The target is the fluoroacetyl-CoA-specific thioesterase-like domain-containing protein.

Target sequence: MTELMGRAGEILHTVTPSDLATHWNNDIPVLATPILLWLSELAAMRALEDLLPTTAMTLGIAHDSRHLAPTPLGFTISVSARVKAVTGKYVTFDVKATDGFEVILSGTHTRAIIEREKFEERVADKSTGARP

Starting minibinder sequence: LPRPTMVIVVAVLNFKTNIVTVTLRIYLDDGSTAKAKIRENRDSVLGRTRSKTVRDTAGRPVTLSIRRRGDDLNVTVTYAGRDYRFTFDLTRR

Predicted complex (target, then binder):
């Protein structure tokens, strides 16, 4: 198994209109918190992608982070995730984002390593069993 | 020329093999994309730049460059005359 500790990924992303809180029923045109959480997951997922067998993947299970400052349209942000801890199938990342002026997100994100086929099978079983 | 909507850089160091792997995915506002990967021994890029140029799905060049300075790996993505810079700490766990 490839060692995961200290692995990191970083995303550079320019804030677009679809990223704004106004898309989420707020009236302030600044970067929406859900977008930062999504980018945190994406950075974390990509940090591990080439290290896992093709039969495995990661799924997000927890966030413990804070959105610390607003970012306007057109700013370029950096979102990073670094493996902080590995416990069994769980990988916890330190996550951080900046908008070039200040830290705008800080905290942790946890993902589970799972086998693709088994997970897909579980989803399919639920869909079949949930039909009226 | 289109602008990037997302630039994803992942840096991984395998301490057993001493290989650093840097993966780029870039997404542009016209829907085009590009991918690149560099694998190098981390000592071979100490003070030396390793670059790779790929084309996006519309045929435009994207360059991924890496260079190590001390414990830092500096990564530069160049597209349409603009540089996007990332720094990874090779000693952090």
């Amino acid at each position: 198994m490839t060692e995961l500790m200290g692995r990191a990924g970083e995303i550079l992303h320019t804030v677009t209109p679809s990223d704004l809180a106004t898309h989420w029923n707020n009236d302030i045109p600044v970067l929406a918190t859900p977008i930062l959480l999504w980018l945190s997951e994406l950075a974390a997922m990509r940090a591990l992608e080439d290290l896992l067998p093709t039969t495995a993947m990661t799924l997000g299970i927890a966030h413990d982070s804070r959105h610390l400052a607003p970012t306007p349209l057109g700013f370029t942000i950096s979102v990073s995730a670094r493996v902080k801890a590995v416990t069994g199938k769980y990988v916890t990342f330190d996550v951080k984002a900046t908008d070039g002026f200040e830290v705008i997100l800080s905290g942790t994100h946890t993902r589970a390593i799972i086998e693709r086929e088994k997970f897909e099978e579980r989803v399919a079983d639920k869909s079949t069993g949930a039909r009226p | 020329l289109p602008r990037p909507t997302m630039v994803i850089v992942v840096a991984v160091l395998n301490f057993k093999t001493n290989i650093v792997t840097v993966t780029l995915r870039i997404y542009l506002d016209d829907g085009s994309t590009a991918k690149a990967k560099i694998r190098e021994n981390r000592d071979s890029v100490l003070g030396r730049t390793r670059s790779k140029t790929v084309r996006d799905t519309a045929g435009r060049p994207v360059t991924l460059s890496i260079r190590r300075r001390g414990d830092d790996l500096n990564v530069t993505v160049t597209y349409a005359g603009r540089d996007y810079r990332f720094t990874f700490d090779l000693t952090r766990r």

The effect of each change is inferred from how a predicted interface is rated, so structures and outcomes alike are computed, not measured.

The first round changes binder Phe86 to Arg, in strand 7, and is predicted to diminish binding. An aromatic ring gives way to a flexible, positively charged side chain. Neither design can be placed reliably on the target, so contacts cannot explain the result. The starting design remains the parent, meaning the best design so far and the one on which the next change is made.

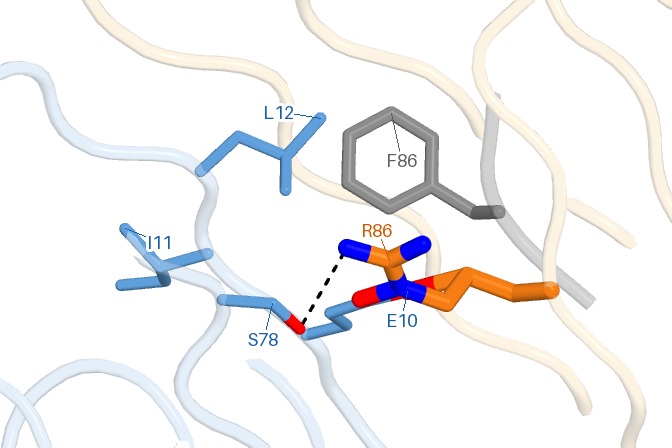
Binder Phe86 to Arg, with the old side chain in gray, the new one in orange, and target Glu10, Ile11, Leu12 and Ser78 in blue. Throughout, dashed lines are the polar contacts of just the one model drawn; only those that persist from model to model count as bonds in the text.

Round 2 changes binder Val10 to Leu, in strand 1, and predicted binding falls. Leucine is still hydrophobic, but it is longer and lacks the beta branch that suits valine to strands. Either difference could matter, though the docking is too uncertain in both designs to tell.

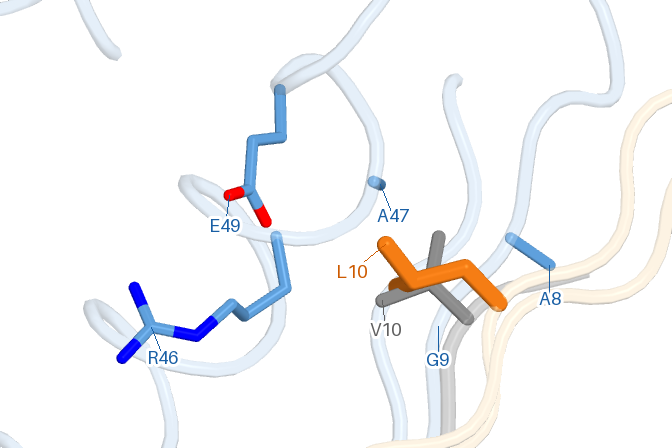
Binder Val10 to Leu, with target Ala8, Gly9, Arg46, Ala47 and Glu49.

In round 3, binder Val9 to Asn is predicted to weaken binding. Again there is no dependable placement before or after. Asparagine is polar and generally a poorer strand former than valine, so it may unsettle strand 1.

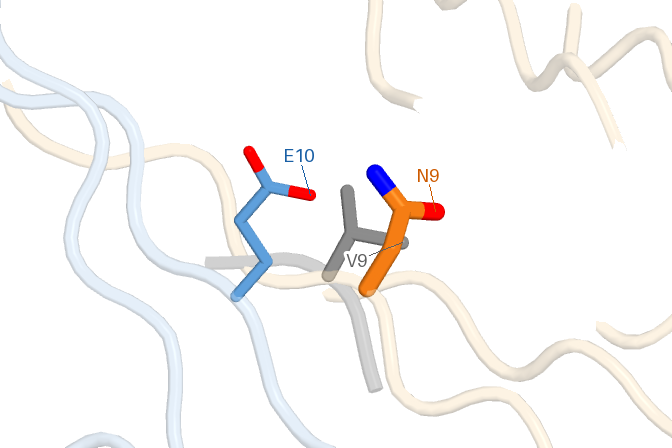
Binder Val9 to Asn, beside target Glu10.

Round 4 tries binder Val10 to Tyr, which is expected to diminish binding. The binder still has no settled position from which to read contacts. Both larger side chains tried here fare worse than valine, hinting at limited room.

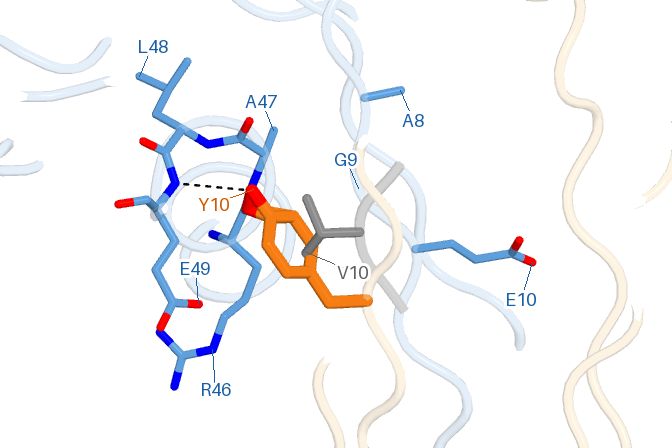
Binder Val10 to Tyr, with target Ala8 through Glu10 and Arg46 through Glu49.

Round 5 changes binder Arg25 to Asp, in strand 2, and is predicted to boost binding greatly. The binder now takes a well-defined position, with Asp25 forming a salt bridge to target Arg46. The old arginine's contacts are unknown, but a reasonable inference is that reversing the charge replaces repulsion between two arginines with attraction. This variant becomes the parent.

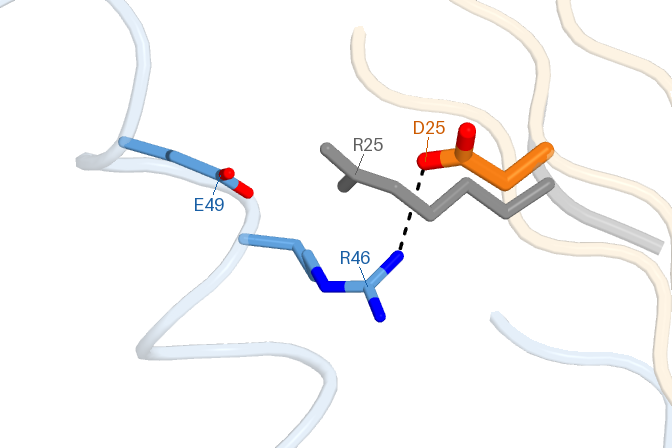
Binder Arg25 to Asp, with target Arg46 and Glu49.

With binder Phe86 to Gln in round 6, predicted binding drops sharply. In the parent, the phenyl ring rests against target Glu10 and Leu12, whereas the variant can no longer be placed with confidence. A flexible amide is probably a poor substitute for a flat, nonpolar ring covering the leucine and the carbon portion of the glutamate.

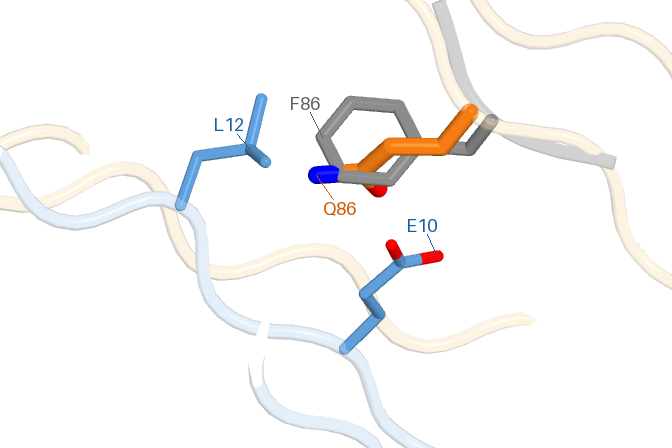
Binder Phe86 to Gln, with target Glu10 and Leu12.

Round 7 makes the change from binder Val10 to Tyr, now alongside Asp25, and is predicted to diminish binding greatly. Valine sits against Arg46 and Ala47 on a target helix, and with tyrosine the defined docking is lost. The large ring probably cannot fit against the helix, a reading that agrees with the earlier leucine and tyrosine variants.

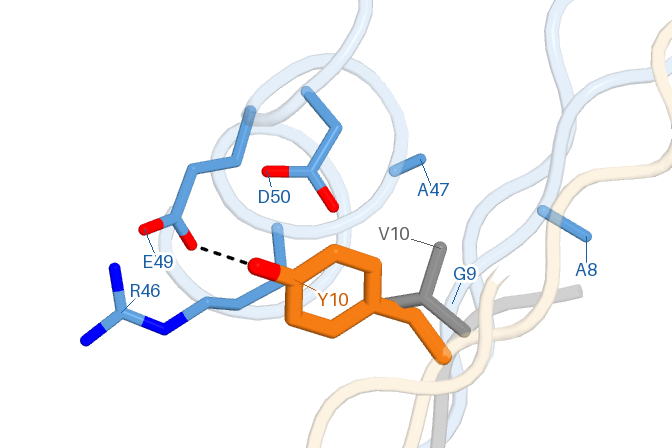
Binder Val10 to Tyr, with target Ala8, Gly9, Arg46, Ala47, Glu49 and Asp50.

Binder Phe86 to Tyr, in round 8, brings a large loss in predicted binding. Both rings lie against target Glu10 and Leu12, so the contacts alone do not explain it. The added hydroxyl may be crowded, or may be shielded from water without finding a hydrogen-bond partner.

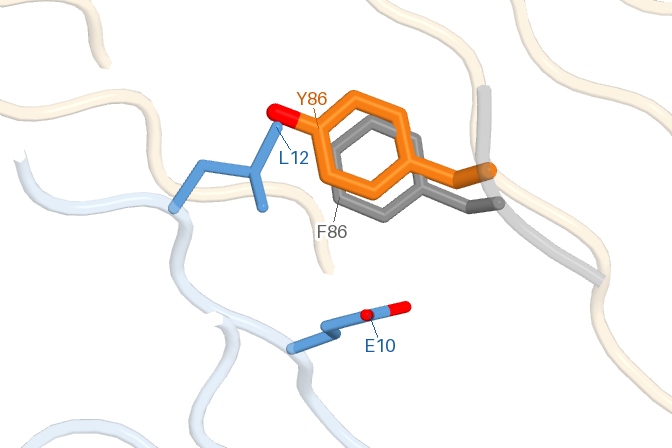
Binder Phe86 to Tyr, with target Glu10 and Leu12.

Round 9 changes binder Tyr27 to Asp, in strand 2, and is predicted to diminish binding. Tyrosine hydrogen bonds to target Arg46, while aspartate makes no consistent contact with the target. Binder Lys35 also ends up near Arg46, bringing two positive charges together. The short aspartate apparently cannot reach the arginine from this position, so a complementary charge is not enough. The parent keeps Tyr27.

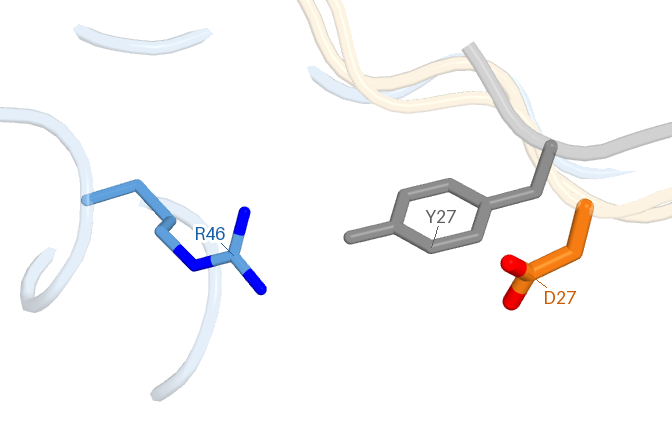
Binder Tyr27 to Asp, with target Arg46.

In round 10, binder Val7 to Ile, in strand 1, gives a large boost in predicted binding. Both residues make the same main-chain hydrogen bond with target Leu12, and the differences appear elsewhere. Binder Leu13 gains a backbone hydrogen bond with target Gly6, and binder Phe15 settles against target Met5 and Gly6, while binder Met6 loses contact with target Leu42. Isoleucine keeps the beta branch and adds a carbon, which may shift the strand enough to extend its pairing with the target. Ile7 joins Asp25 in the parent.

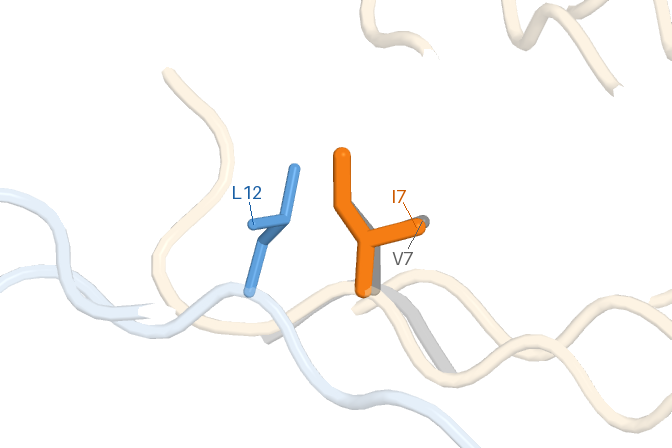
Binder Val7 to Ile, beside target Leu12.

Round 11 changes binder Val12 to Gly, further along strand 1, and is predicted to boost binding. Valine leans on target Arg7, which glycine only grazes. The recently gained contacts of binder Leu13 and Phe15 disappear. In exchange, binder Asn14 rests against target Glu3 and hydrogen bonds to it, and binder Lys37 forms a salt bridge with target Asp50. Removing the side chain may provide the room or flexibility for this arrangement. Gly12 is carried forward.

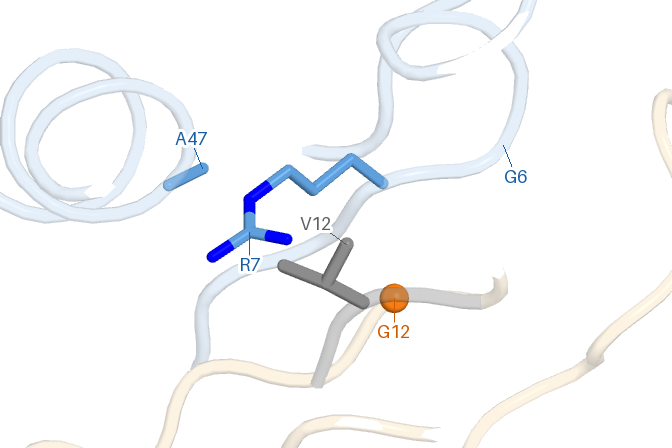
Binder Val12 to Gly, with target Gly6, Arg7 and Ala47.

Round 12 takes binder Ile8 to Glu, in strand 1, and predicted binding falls steeply. Isoleucine nestles against target Ile11, Leu42 and Arg46. Glutamate still touches Ile11 and Arg46 and forms a salt bridge to the latter, but it loses Leu42, and binder Asp25 loses its own bridge to Arg46. Hydrogen bonds from binder Thr91 and Arg93 to target Arg82 also go, although binder Thr23 gains one to target Asp50. The change seems merely to trade one salt bridge for another while putting a charge in a hydrophobic patch.

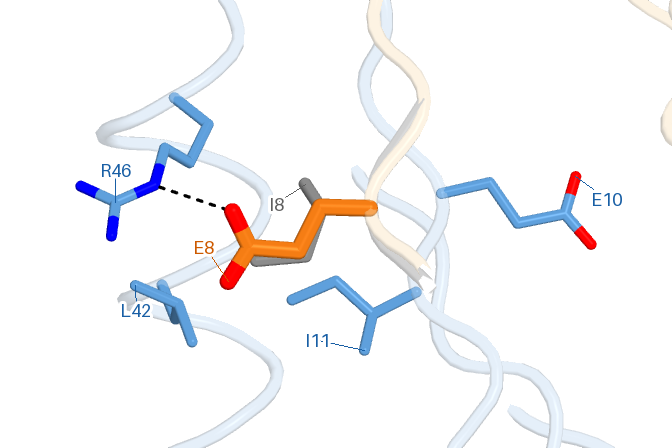
Binder Ile8 to Glu, with target Glu10, Ile11, Leu42 and Arg46.

Binder Asp56 to Thr, in round 13, leaves predicted binding about the same. This strand 4 position has no lasting contact with the target in either form, which probably explains why losing the charge matters so little. The parent retains Asp56.

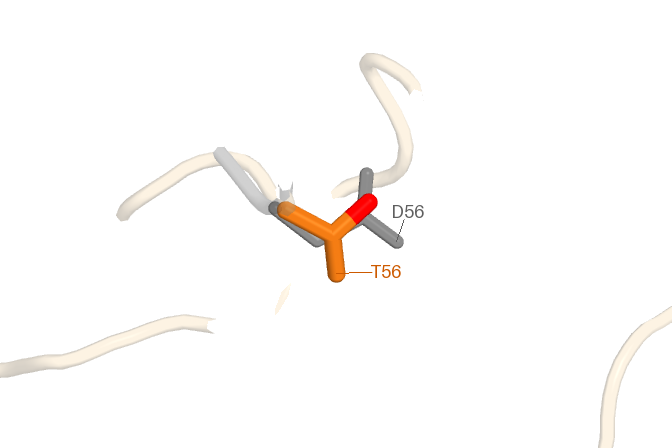
Binder Asp56 to Thr, with no target residue near enough to be drawn.

Round 14 changes binder Phe86 to Lys and is predicted to diminish binding greatly. Lysine stays against target Glu10 and adds a salt bridge to it, but gives up the ring's contact with target Leu12. Binder Tyr84 also leaves Leu12, binder Phe88 leaves target Gly9, and binder Asn14 loses its hydrogen bond to target Glu3. Meanwhile, binder Arg92 comes up against the similarly charged target Arg82. The new ion pair appears to be poor compensation for the lost nonpolar packing.

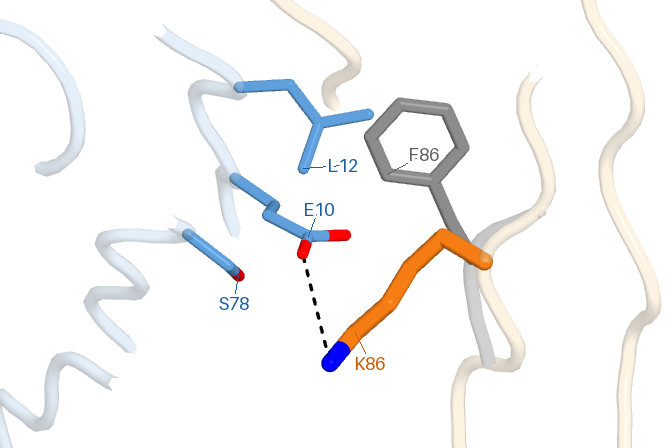
Binder Phe86 to Lys, with target Glu10, Leu12 and Ser78.

In round 15, binder Gly12 to Gln is expected to weaken binding substantially. Where glycine hardly meets target Arg7, glutamine lies against it and makes a hydrogen bond. However, binder Asn14 loses its packing with target Glu3, and binder Asp89 loses both packing and a salt bridge with target Arg82, which now has the positive binder Arg92 nearby. Together with the valine comparison, this suggests that a side chain here gains local contact at the expense of the wider fit.

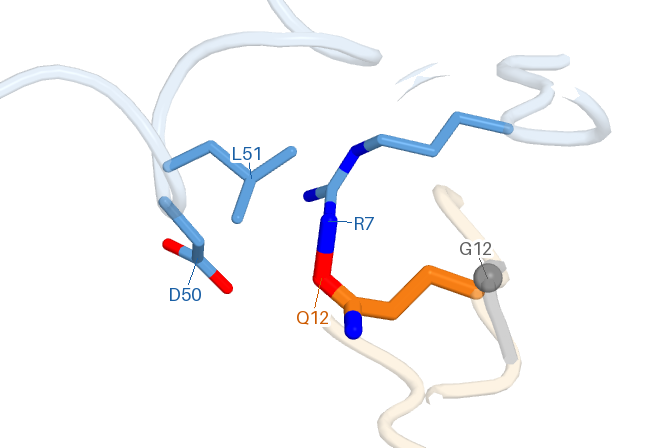
Binder Gly12 to Gln, with target Arg7, Asp50 and Leu51.

Round 16 changes binder Val9 to His, and a large drop in predicted binding follows. Valine's main chain hydrogen bonds with that of target Glu10, while the histidine variant has no reliable placement. Histidine could in principle make the same bond, but like asparagine it is more polar than valine and lacks a beta branch, so it may support the pairing strand less well.

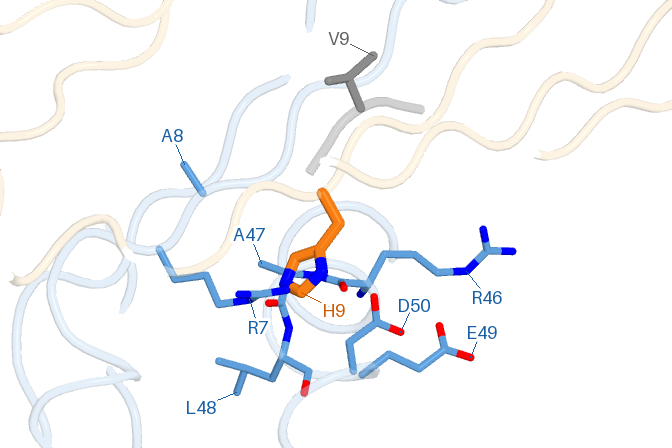
Binder Val9 to His, laid onto the parent's pose, with target Arg7, Ala8 and Arg46 through Asp50.

Round 17 changes binder Phe86 to Tyr on the parent that now carries Ile7 and Gly12, and is predicted to diminish binding severely. The ring keeps its contacts with target Glu10 and Leu12. Nearby, binder Phe88 comes away from target Gly9, binder Asp89 loses its packing and backbone hydrogen bond with target Arg82, and binder Arg92 approaches that same arginine. Accommodating the hydroxyl may displace the rest of strand 7.

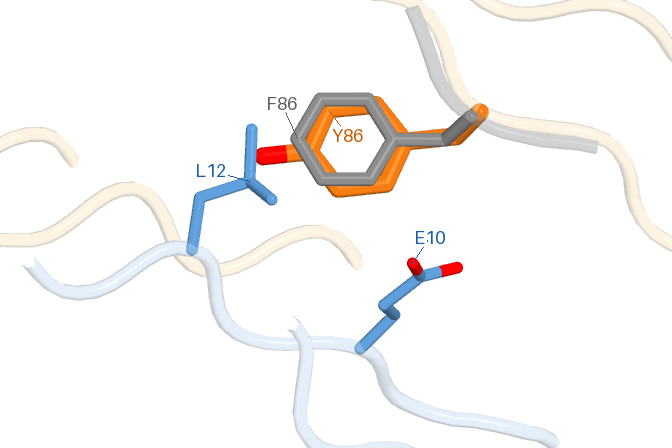
Binder Phe86 to Tyr, beside target Glu10 and Leu12.

In round 18, binder Asp89 to Pro, in strand 7, makes little difference to predicted binding. Proline preserves the packing and backbone hydrogen bond with target Arg82 but cannot form the salt bridge, and binder Phe88 loses contact with target Gly9. Neither lost interaction seems essential in this setting. The change is not carried forward.

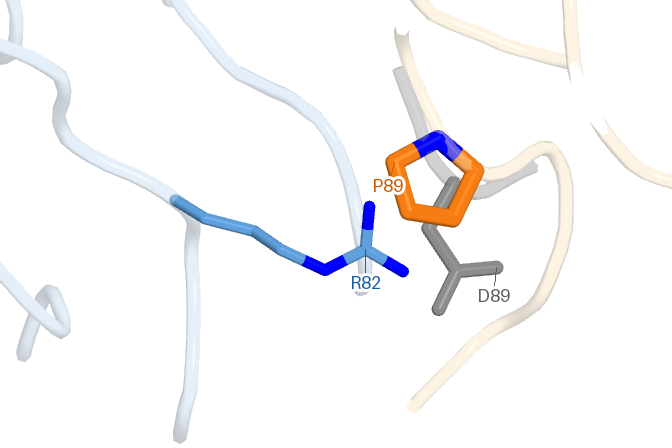
Binder Asp89 to Pro, with target Arg82.

The best design overall is the parent established in round 11, which combines Arg25 to Asp, Val7 to Ile and Val12 to Gly. It has a confidently modelled interface and is predicted to bind far better than the starting design.

Final minibinder sequence: LPRPTMIIVVAGLNFKTNIVTVTLDIYLDDGSTAKAKIRENRDSVLGRTRSKTVRDTAGRPVTLSIRRRGDDLNVTVTYAGRDYRFTFDLTRR

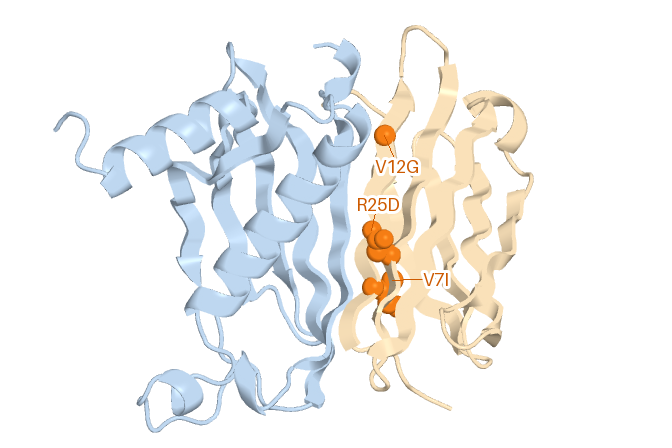
The whole final complex, with the target in pale blue, the binder in pale orange and the side chains that differ from the start as orange spheres.

The predictions favor a binder that pairs its first strand with the target's strand, with binder Thr5, Ile7, Val9 and Ala11 making backbone hydrogen bonds to target Thr14, Leu12, Glu10 and Ala8, respectively. Side chains matter even where the backbone makes the contact: isoleucine is preferred to valine at binder position 7, and valine to asparagine or histidine at 9. Position 8 suits a hydrophobic residue that reaches target Ile11 and Leu42, and position 10 a compact valine against target Arg46 and Ala47. At position 12, glycine does better than valine or glutamine.

On strand 7, binder Tyr84, Phe86 and Phe88 lay aromatic rings over the same target strand. The predictions favor phenylalanine at 86 over every replacement tried, even tyrosine. Among the polar contacts, the best supported is an acid at binder position 25 facing target Arg46. Binder Lys37 pairs with target Asp50 and binder Asn14 with target Glu3, though no change tests either directly. Binder Asp89, Thr91 and Arg93 hold target Arg82 largely through their backbones, and the charge at 89 appears dispensable.

The predictions disfavor extra bulk at binder positions 10 and 12, polar groups at 9 and 86, and acids in place of Ile8 or Tyr27. Against this target, a new salt bridge or hydrogen bond is not expected to help if it costs the nonpolar packing at positions 8 and 86.